# Mutations in an antibody Fv against an anti-sigma factor antagonist

Target, an anti-sigma factor antagonist from Candidatus Paracaedibacteraceae: MNYTCKTVGDAVIIDIKGRLTFADYSQFRELTELFTENKSRECQLNLNDLEFIDSAGLGMLLIARDKMRMQDGEVTLRGAHGQVKKMLDLGHFSSLFRVE

Starting Fv: VH: QVQLQQSDAELVKPGASVKISCKASGYTFTLNPMHWAKQKPEQGLEWIGYILPSSGDIKYNEKFKGKATLTADKSSSTAYMQLNSLTSEDSAVYFCKRLNSGHWGQGTTLTVSS VL: DIQMTQSPASLSVSVGETVTITCRASENIKERLAWYQQKQGKSPQLLVYAADKLEDGVPSRFSGSGSGTQYSLKINSLQSEDFGSYYCQHSLNDPLTFGGGTRLEIK

The two are predicted to dock like this:
Amino acid sequence: MNYTCKTVGDAVIIDIKGRLTFADYSQFRELTELFTENKSRECQLNLNDLEFIDSAGLGMLLIARDKMRMQDGEVTLRGAHGQVKKMLDLGHFSSLFRVE
Amino acid sequence: QVQLQQSDAELVKPGASVKISCKASGYTFTLNPMHWAKQKPEQGLEWIGYILPSSGDIKYNEKFKGKATLTADKSSSTAYMQLNSLTSEDSAVYFCKRLNSGHWGQGTTLTVSS
Amino acid sequence: DIQMTQSPASLSVSVGETVTITCRASENIKERLAWYQQKQGKSPQLLVYAADKLEDGVPSRFSGSGSGTQYSLKINSLQSEDFGSYYCQHSLNDPLTFGGGTRLEIK
């Protein structure tokens, strides 16, 4: 997984590229600490350049959602396509996240 | 423990430039935006902008574009704000801070005097 | 830019009284608001974030409330250490403007 990060107000905006699998867990966990340290109410995950996600990757998205919900915030998933969109659809992620 | 240690007070002439430092410790400097604020006694607090050290992403309040330049040194965990073309209107206390945090720098008093 | 209108600008009160300070935003800021206390000659200190969440170590006599464009900080049973200046700041988007401040003075 490669990523870039920026903020708007207290919102954290993350562009994720490549693949999201269990090999990325430690890097992904570090990103979620940004929410806690900045007391963010919103995180936007841009998945336009994400080409692959497996069940471990879906679990990581759920961890991000759970962390944000502990501070009454929300995670928005944007730009999923191809295999990634199929995985999100199979997991019914539109009922768990704001999907755009 | 989070700490933000700012550089000492400055007395400068009009037209000069000054560079205020903010050394951070006790948290992940590169992934946390460093914000800057200006305070004059009768005018309250004004947000200047922020820098995200990891990406170099910078946002300025439009009022401070051209006046302030934000930089960061990741290796020393230090953020900097340079103020250019100083006038008496720039005399204030300047703070570095993290968003939604009780951790502000102690403030740097800038006095611009002819 | 979002304008933050804070009131009152100053207030004289006695220890033990209850105080309410308000901030009005020029547009919906979705509860993305912090309250700061600043004592003379010191840096501001966070009291409340996300409109109603009390920062660790802040006494429970402080509380934040509000939604949309209207927000309040309430101080119940005021203590002598509560005198100083209070500021709100929104964090919805850039610029992250502050309210004009409220100076709380002993009567």

The site spanned the target's C5–V8 strand, G9–D10 loop, E30–N38 helical surface and charged residues including K39, E42 and D72. Numbering is sequential along each chain. All complexes were modeled and all binding outcomes predicted, not measured. Each variant was made from, and compared with, the best design so far (the baseline).

## Heavy-chain N100E and light-chain E31D/S91G

This variant's predicted grip on the target was far looser, and it was discarded. Heavy-chain N100 had hydrogen-bonded to target K39, light-chain S91 had done so with target D10, and light-chain E31 had grazed target R41. The variant could not be placed reliably, leaving its contacts unknown.

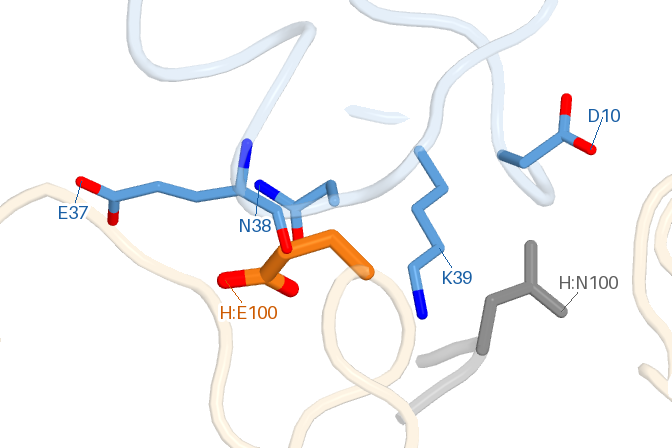
Heavy-chain N100E overlaid on the baseline pose near target D10 and E37–K39, with the old side chain gray, the new orange and target residues blue. Each close-up shows one of several predicted models, with close polar atoms joined by dashes; the description keeps to bonds found in a majority of the models.

## Heavy-chain Y50H and light-chain E31T

For predicted binding, this pair was beneficial, and it entered the baseline. Heavy-chain H50 kept a hydrogen bond to target T7 but lost the tyrosine's packing and its bond to the T7 backbone. Light-chain T31 hydrogen-bonded to target R41 through both backbone and hydroxyl, possibly outweighing those losses.

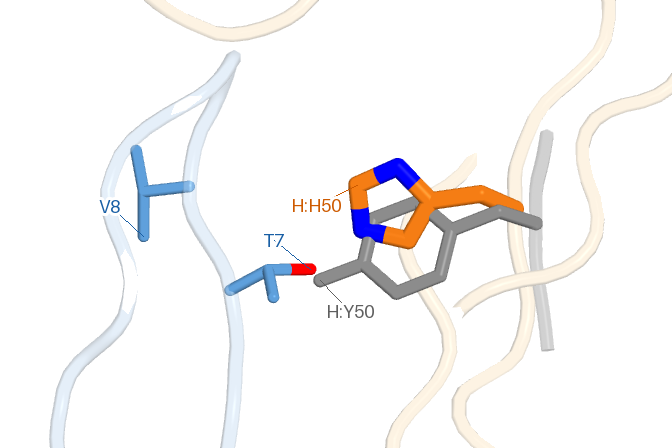
Heavy-chain Y50H beside target T7 and V8.

## Light-chain K53P/L92F

Where K53P/L92F was made, computed affinity fell sharply, so the baseline stood. Light-chain K53 had rested against target Q71 and formed a salt bridge with D72, whereas proline made no stable contact and may have strained the loop. Light-chain F92, like leucine, only skimmed target V8 and G9.

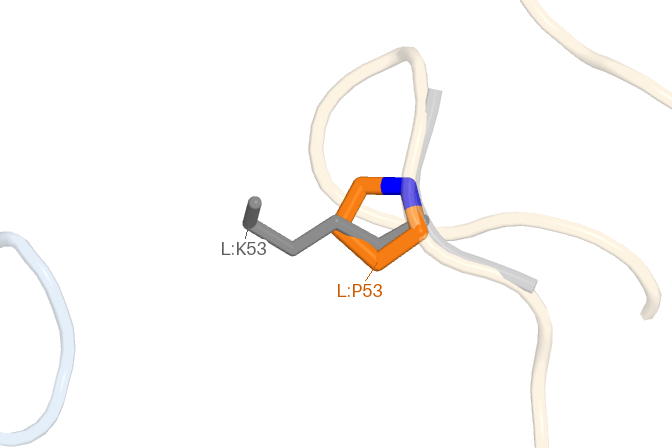
Light-chain K53P, with the old binder overlaid on the new pose.

## Heavy-chain S55D/N100K

The S55D/N100K variant was dropped, being predicted to bind far worse. Heavy-chain D55 kept the hydrogen bond to the target C5 backbone, and heavy-chain K100 kept its backbone bond to target K39. Both added packing, so the contacts did not explain the decline.

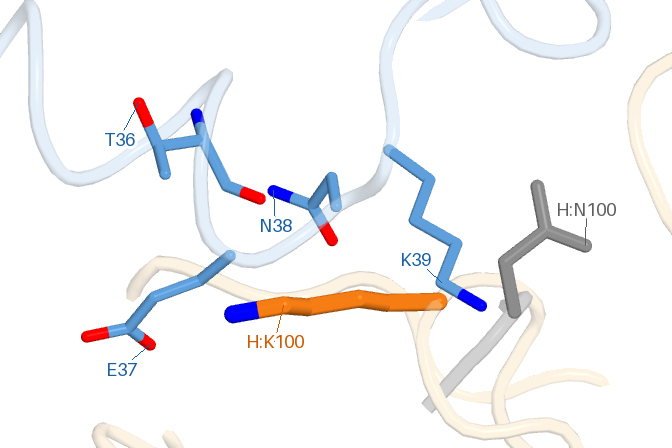
Heavy-chain N100K beside target T36–K39.

## Heavy-chain T28S and light-chain K53D

The modeled grip was looser, and neither mutation was kept. Light-chain D53 put a negative charge beside target D72, probably turning the lysine's attraction into repulsion. Heavy-chain S28 merely brushed target E37, where threonine had made no lasting contact.

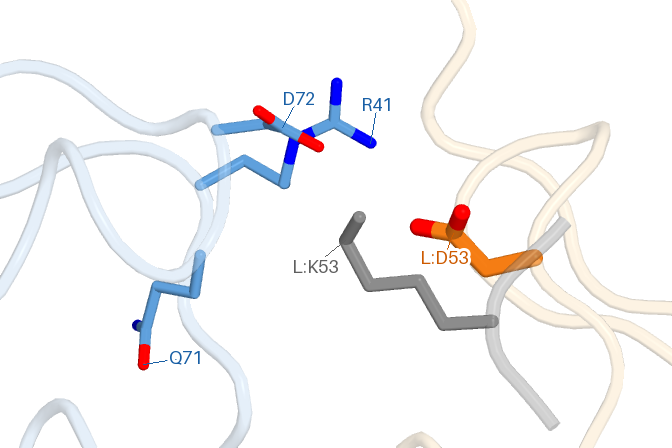
Light-chain K53D near target R41, Q71 and D72.

## Heavy-chain N32D and light-chain R32A

For predicted binding, this pair was strongly detrimental and was rejected. No reliable complex emerged, but alanine could not supply the salt bridges from light-chain R32 to target D10 and E42. Heavy-chain N32 had lain near target E37, which might repel an aspartate.

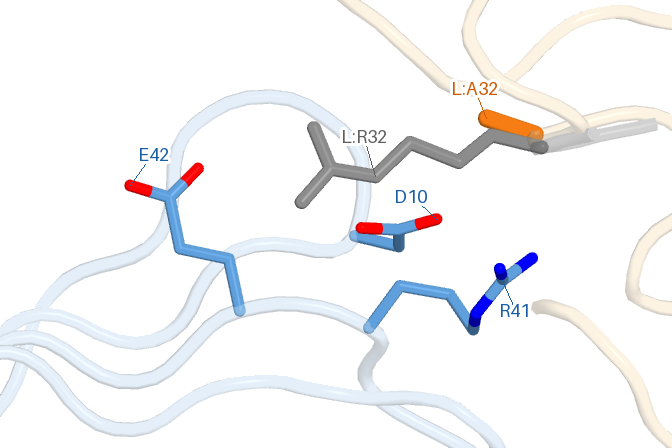
Light-chain R32A overlaid on the baseline pose near target D10, R41 and E42.

## Heavy-chain L52F/S54Q

With L52F/S54Q, predicted affinity climbed, and both mutations were carried forward. Heavy-chain L52 had contacted only target C5, while the broader phenylalanine also reached K6, T7 and L34. Heavy-chain S54 had lacked a stable partner, but the longer glutamine lay against target Y3 and hydrogen-bonded to the Y3 and C5 backbone. Either mutation could have supplied the gain.

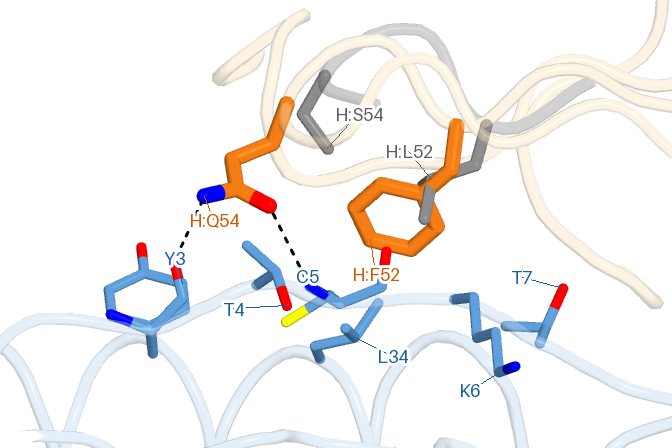
Heavy-chain L52F/S54Q beside target Y3–T7 and L34.

## Heavy-chain S55T/L99G

The S55T/L99G variant was dropped, with far worse computed binding. Heavy-chain T55 preserved serine's bond to the target C5 backbone. Heavy-chain G99 gave up leucine's packing against target E37 and N38, probably leaving a gap that new hydrogen bonds from CDR-H1 could not offset.

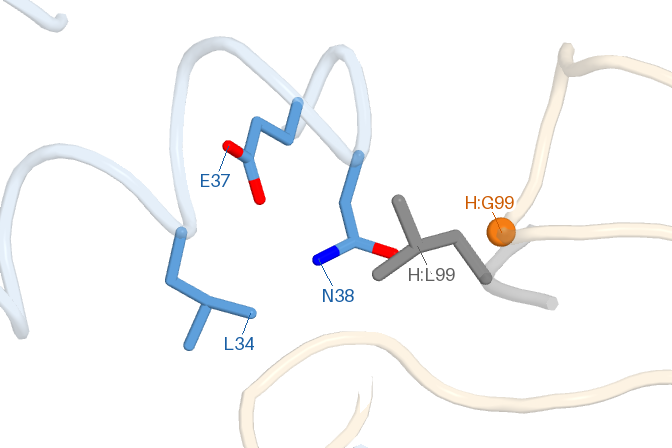
Heavy-chain L99G beside target L34, E37 and N38.

## Heavy-chain L31R and light-chain Y49R

This variant's predicted grip was looser, leaving the baseline unchanged. Heavy-chain R31 traded leucine's contacts with target Y3 and E30 for L34 packing and salt bridges to E33 and E37. Light-chain R49, however, replaced a ring lying against target K39 with a like charge, a plausible penalty.

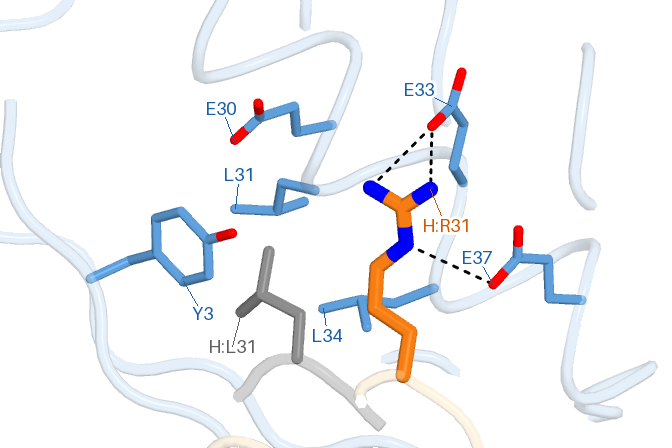
Heavy-chain L31R near target Y3, E30, E33, L34 and E37.

## Heavy-chain P33A/R98W and light-chain L96M

For modeled binding, these mutations were detrimental and were set aside. Heavy-chain W98 lost arginine's salt bridge to target E37 and found no replacement, the likeliest cost. Heavy-chain A33, like proline, made only marginal contact, and light-chain M96 preserved packing against target G9.

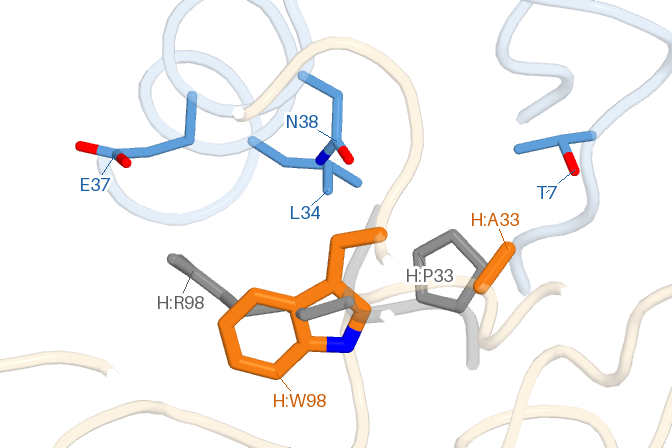
Heavy-chain P33A/R98W near target T7, L34, E37 and N38.

## Heavy-chain N32F/S101N and light-chain Y49N

Where these mutations were made, expected affinity fell steeply, and none was retained. Heavy-chain F32 lay against target E33, L34 and E37, a helix that asparagine had scarcely reached. Heavy-chain N101 and light-chain N49 both lost their predecessors' close contact with target K39, suggesting that covering this lysine mattered more.

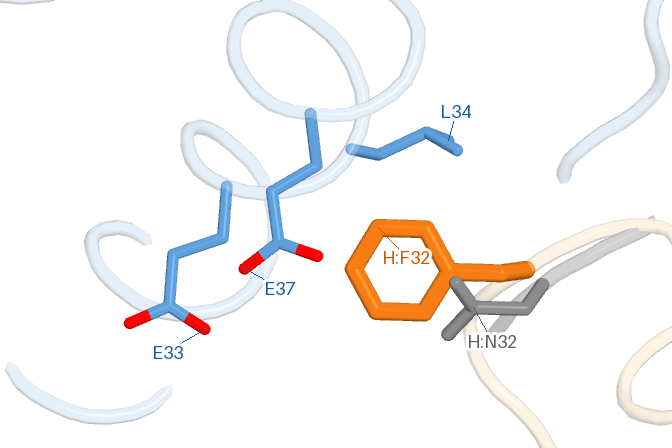
Heavy-chain N32F beside target E33, L34 and E37.

## Heavy-chain F52I/N100Y

The F52I/N100Y variant was dropped for weaker predicted binding. Heavy-chain I52 still met target C5 and K6 but no longer T7 or L34. Heavy-chain Y100 exchanged a backbone bond to target N38 for packing against D10 and K39. Heavy-chain Q54 also lost its bonds to the target strand, which may have contributed.

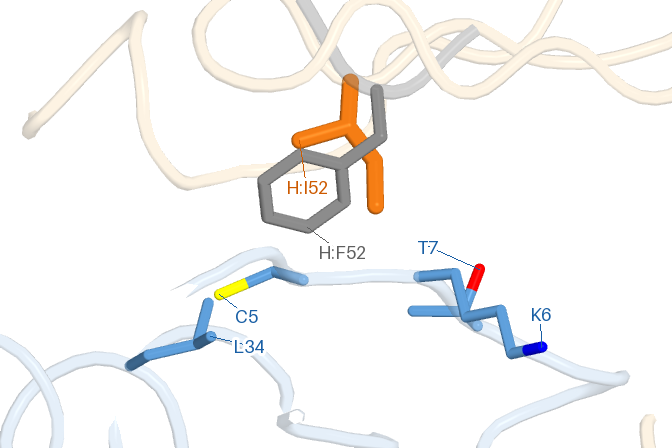
Heavy-chain F52I beside target C5–T7 and L34.

## Heavy-chain F52T/L99F and light-chain Y49W

This variant's computed grip was tighter, and it became the baseline. Heavy-chain L99 had contacted target E37 and N38, whereas phenylalanine reached T7, D10, V12, L34 and N38, a partly hydrophobic patch suited to a ring. Light-chain W49 kept tyrosine's contact with target K39 and added Q71. These gains apparently outweighed the loss of most packing at heavy-chain position 52, where threonine only grazed target C5.

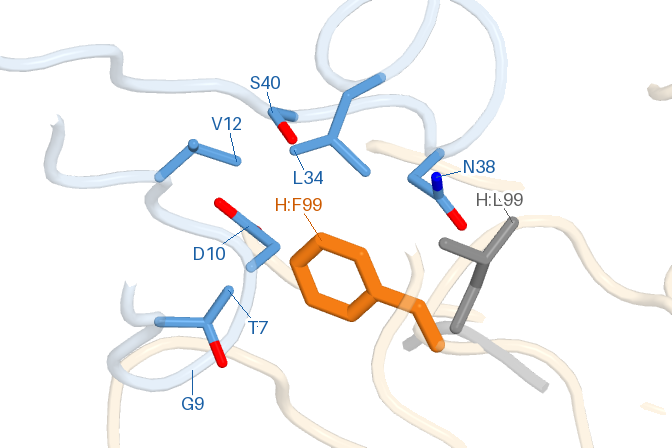
Heavy-chain L99F among target T7, D10, V12, L34 and N38.

## Heavy-chain N32L/S101K

For predicted binding, N32L/S101K was detrimental and was not adopted. Heavy-chain L32 still touched target L34 but lacked the amide that had hydrogen-bonded to N38. Heavy-chain K101 lost serine's backbone bonds to target N38 and K39, perhaps because a larger residue could not sit as close.

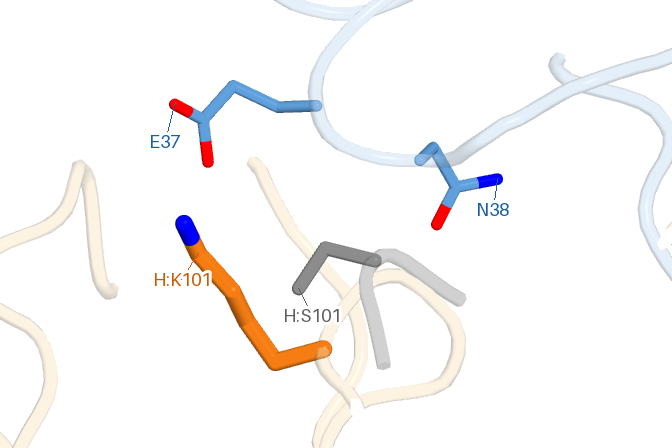
Heavy-chain S101K beside target E37 and N38.

## Heavy-chain N32Q and light-chain L92K/L96G

With these mutations, modeled affinity slipped, and the baseline was retained. Heavy-chain Q32 shifted asparagine's hydrogen bond from target N38 to E37. Light-chain G96 lost leucine's contact with target G9, while light-chain position 92 remained peripheral. Heavy-chain F99 also lost packing against target T7, V12 and N38, so the cost may have been shared.

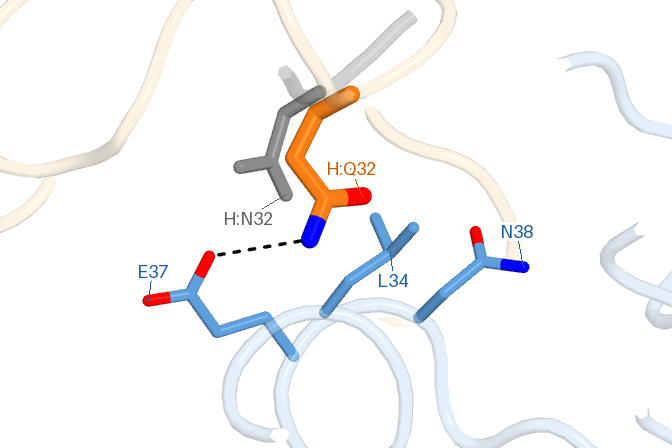
Heavy-chain N32Q beside target L34, E37 and N38.

## Final design and target preferences

The best design carried heavy-chain Y50H/L52T/S54Q/L99F and light-chain E31T/Y49W. Its interface was modeled with confidence, and it was predicted to bind far better than the starting Fv.

Final Fv: VH: QVQLQQSDAELVKPGASVKISCKASGYTFTLNPMHWAKQKPEQGLEWIGHITPQSGDIKYNEKFKGKATLTADKSSSTAYMQLNSLTSEDSAVYFCKRFNSGHWGQGTTLTVSS VL: DIQMTQSPASLSVSVGETVTITCRASENIKTRLAWYQQKQGKSPQLLVWAADKLEDGVPSRFSGSGSGTQYSLKINSLQSEDFGSYYCQHSLNDPLTFGGGTRLEIK

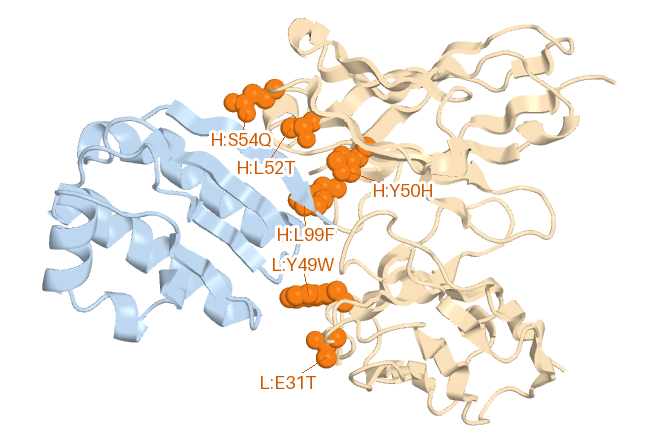
The final complex, with the target pale blue, the binder pale orange and side chains differing from the start as orange spheres.

Because mutations always came in groups, preferences at single positions remain inferences. In the heavy chain, the predictions favored an aromatic residue at 99 reaching target V12 and L34, and glutamine at 54 toward the target strand. They also favored small polar residues (N32, N100 and S101) around target N38, and R98 opposite target E37. Position 52 did not need bulk once F99 and light-chain W49 were present.

In the light chain, they favored an aromatic residue at 49 against target K39, threonine at 31 bonding to target R41, and S91 and L96 along the target's G9–D10 loop. Positive charges suited position 32, facing target D10 and E42, and position 53, facing target D72.

The predictions disfavored variants that removed these salt bridges, placed like charges beside target K39 or D72, or reduced contacting side chains to glycine. Added contacts alone did not ensure better predicted binding.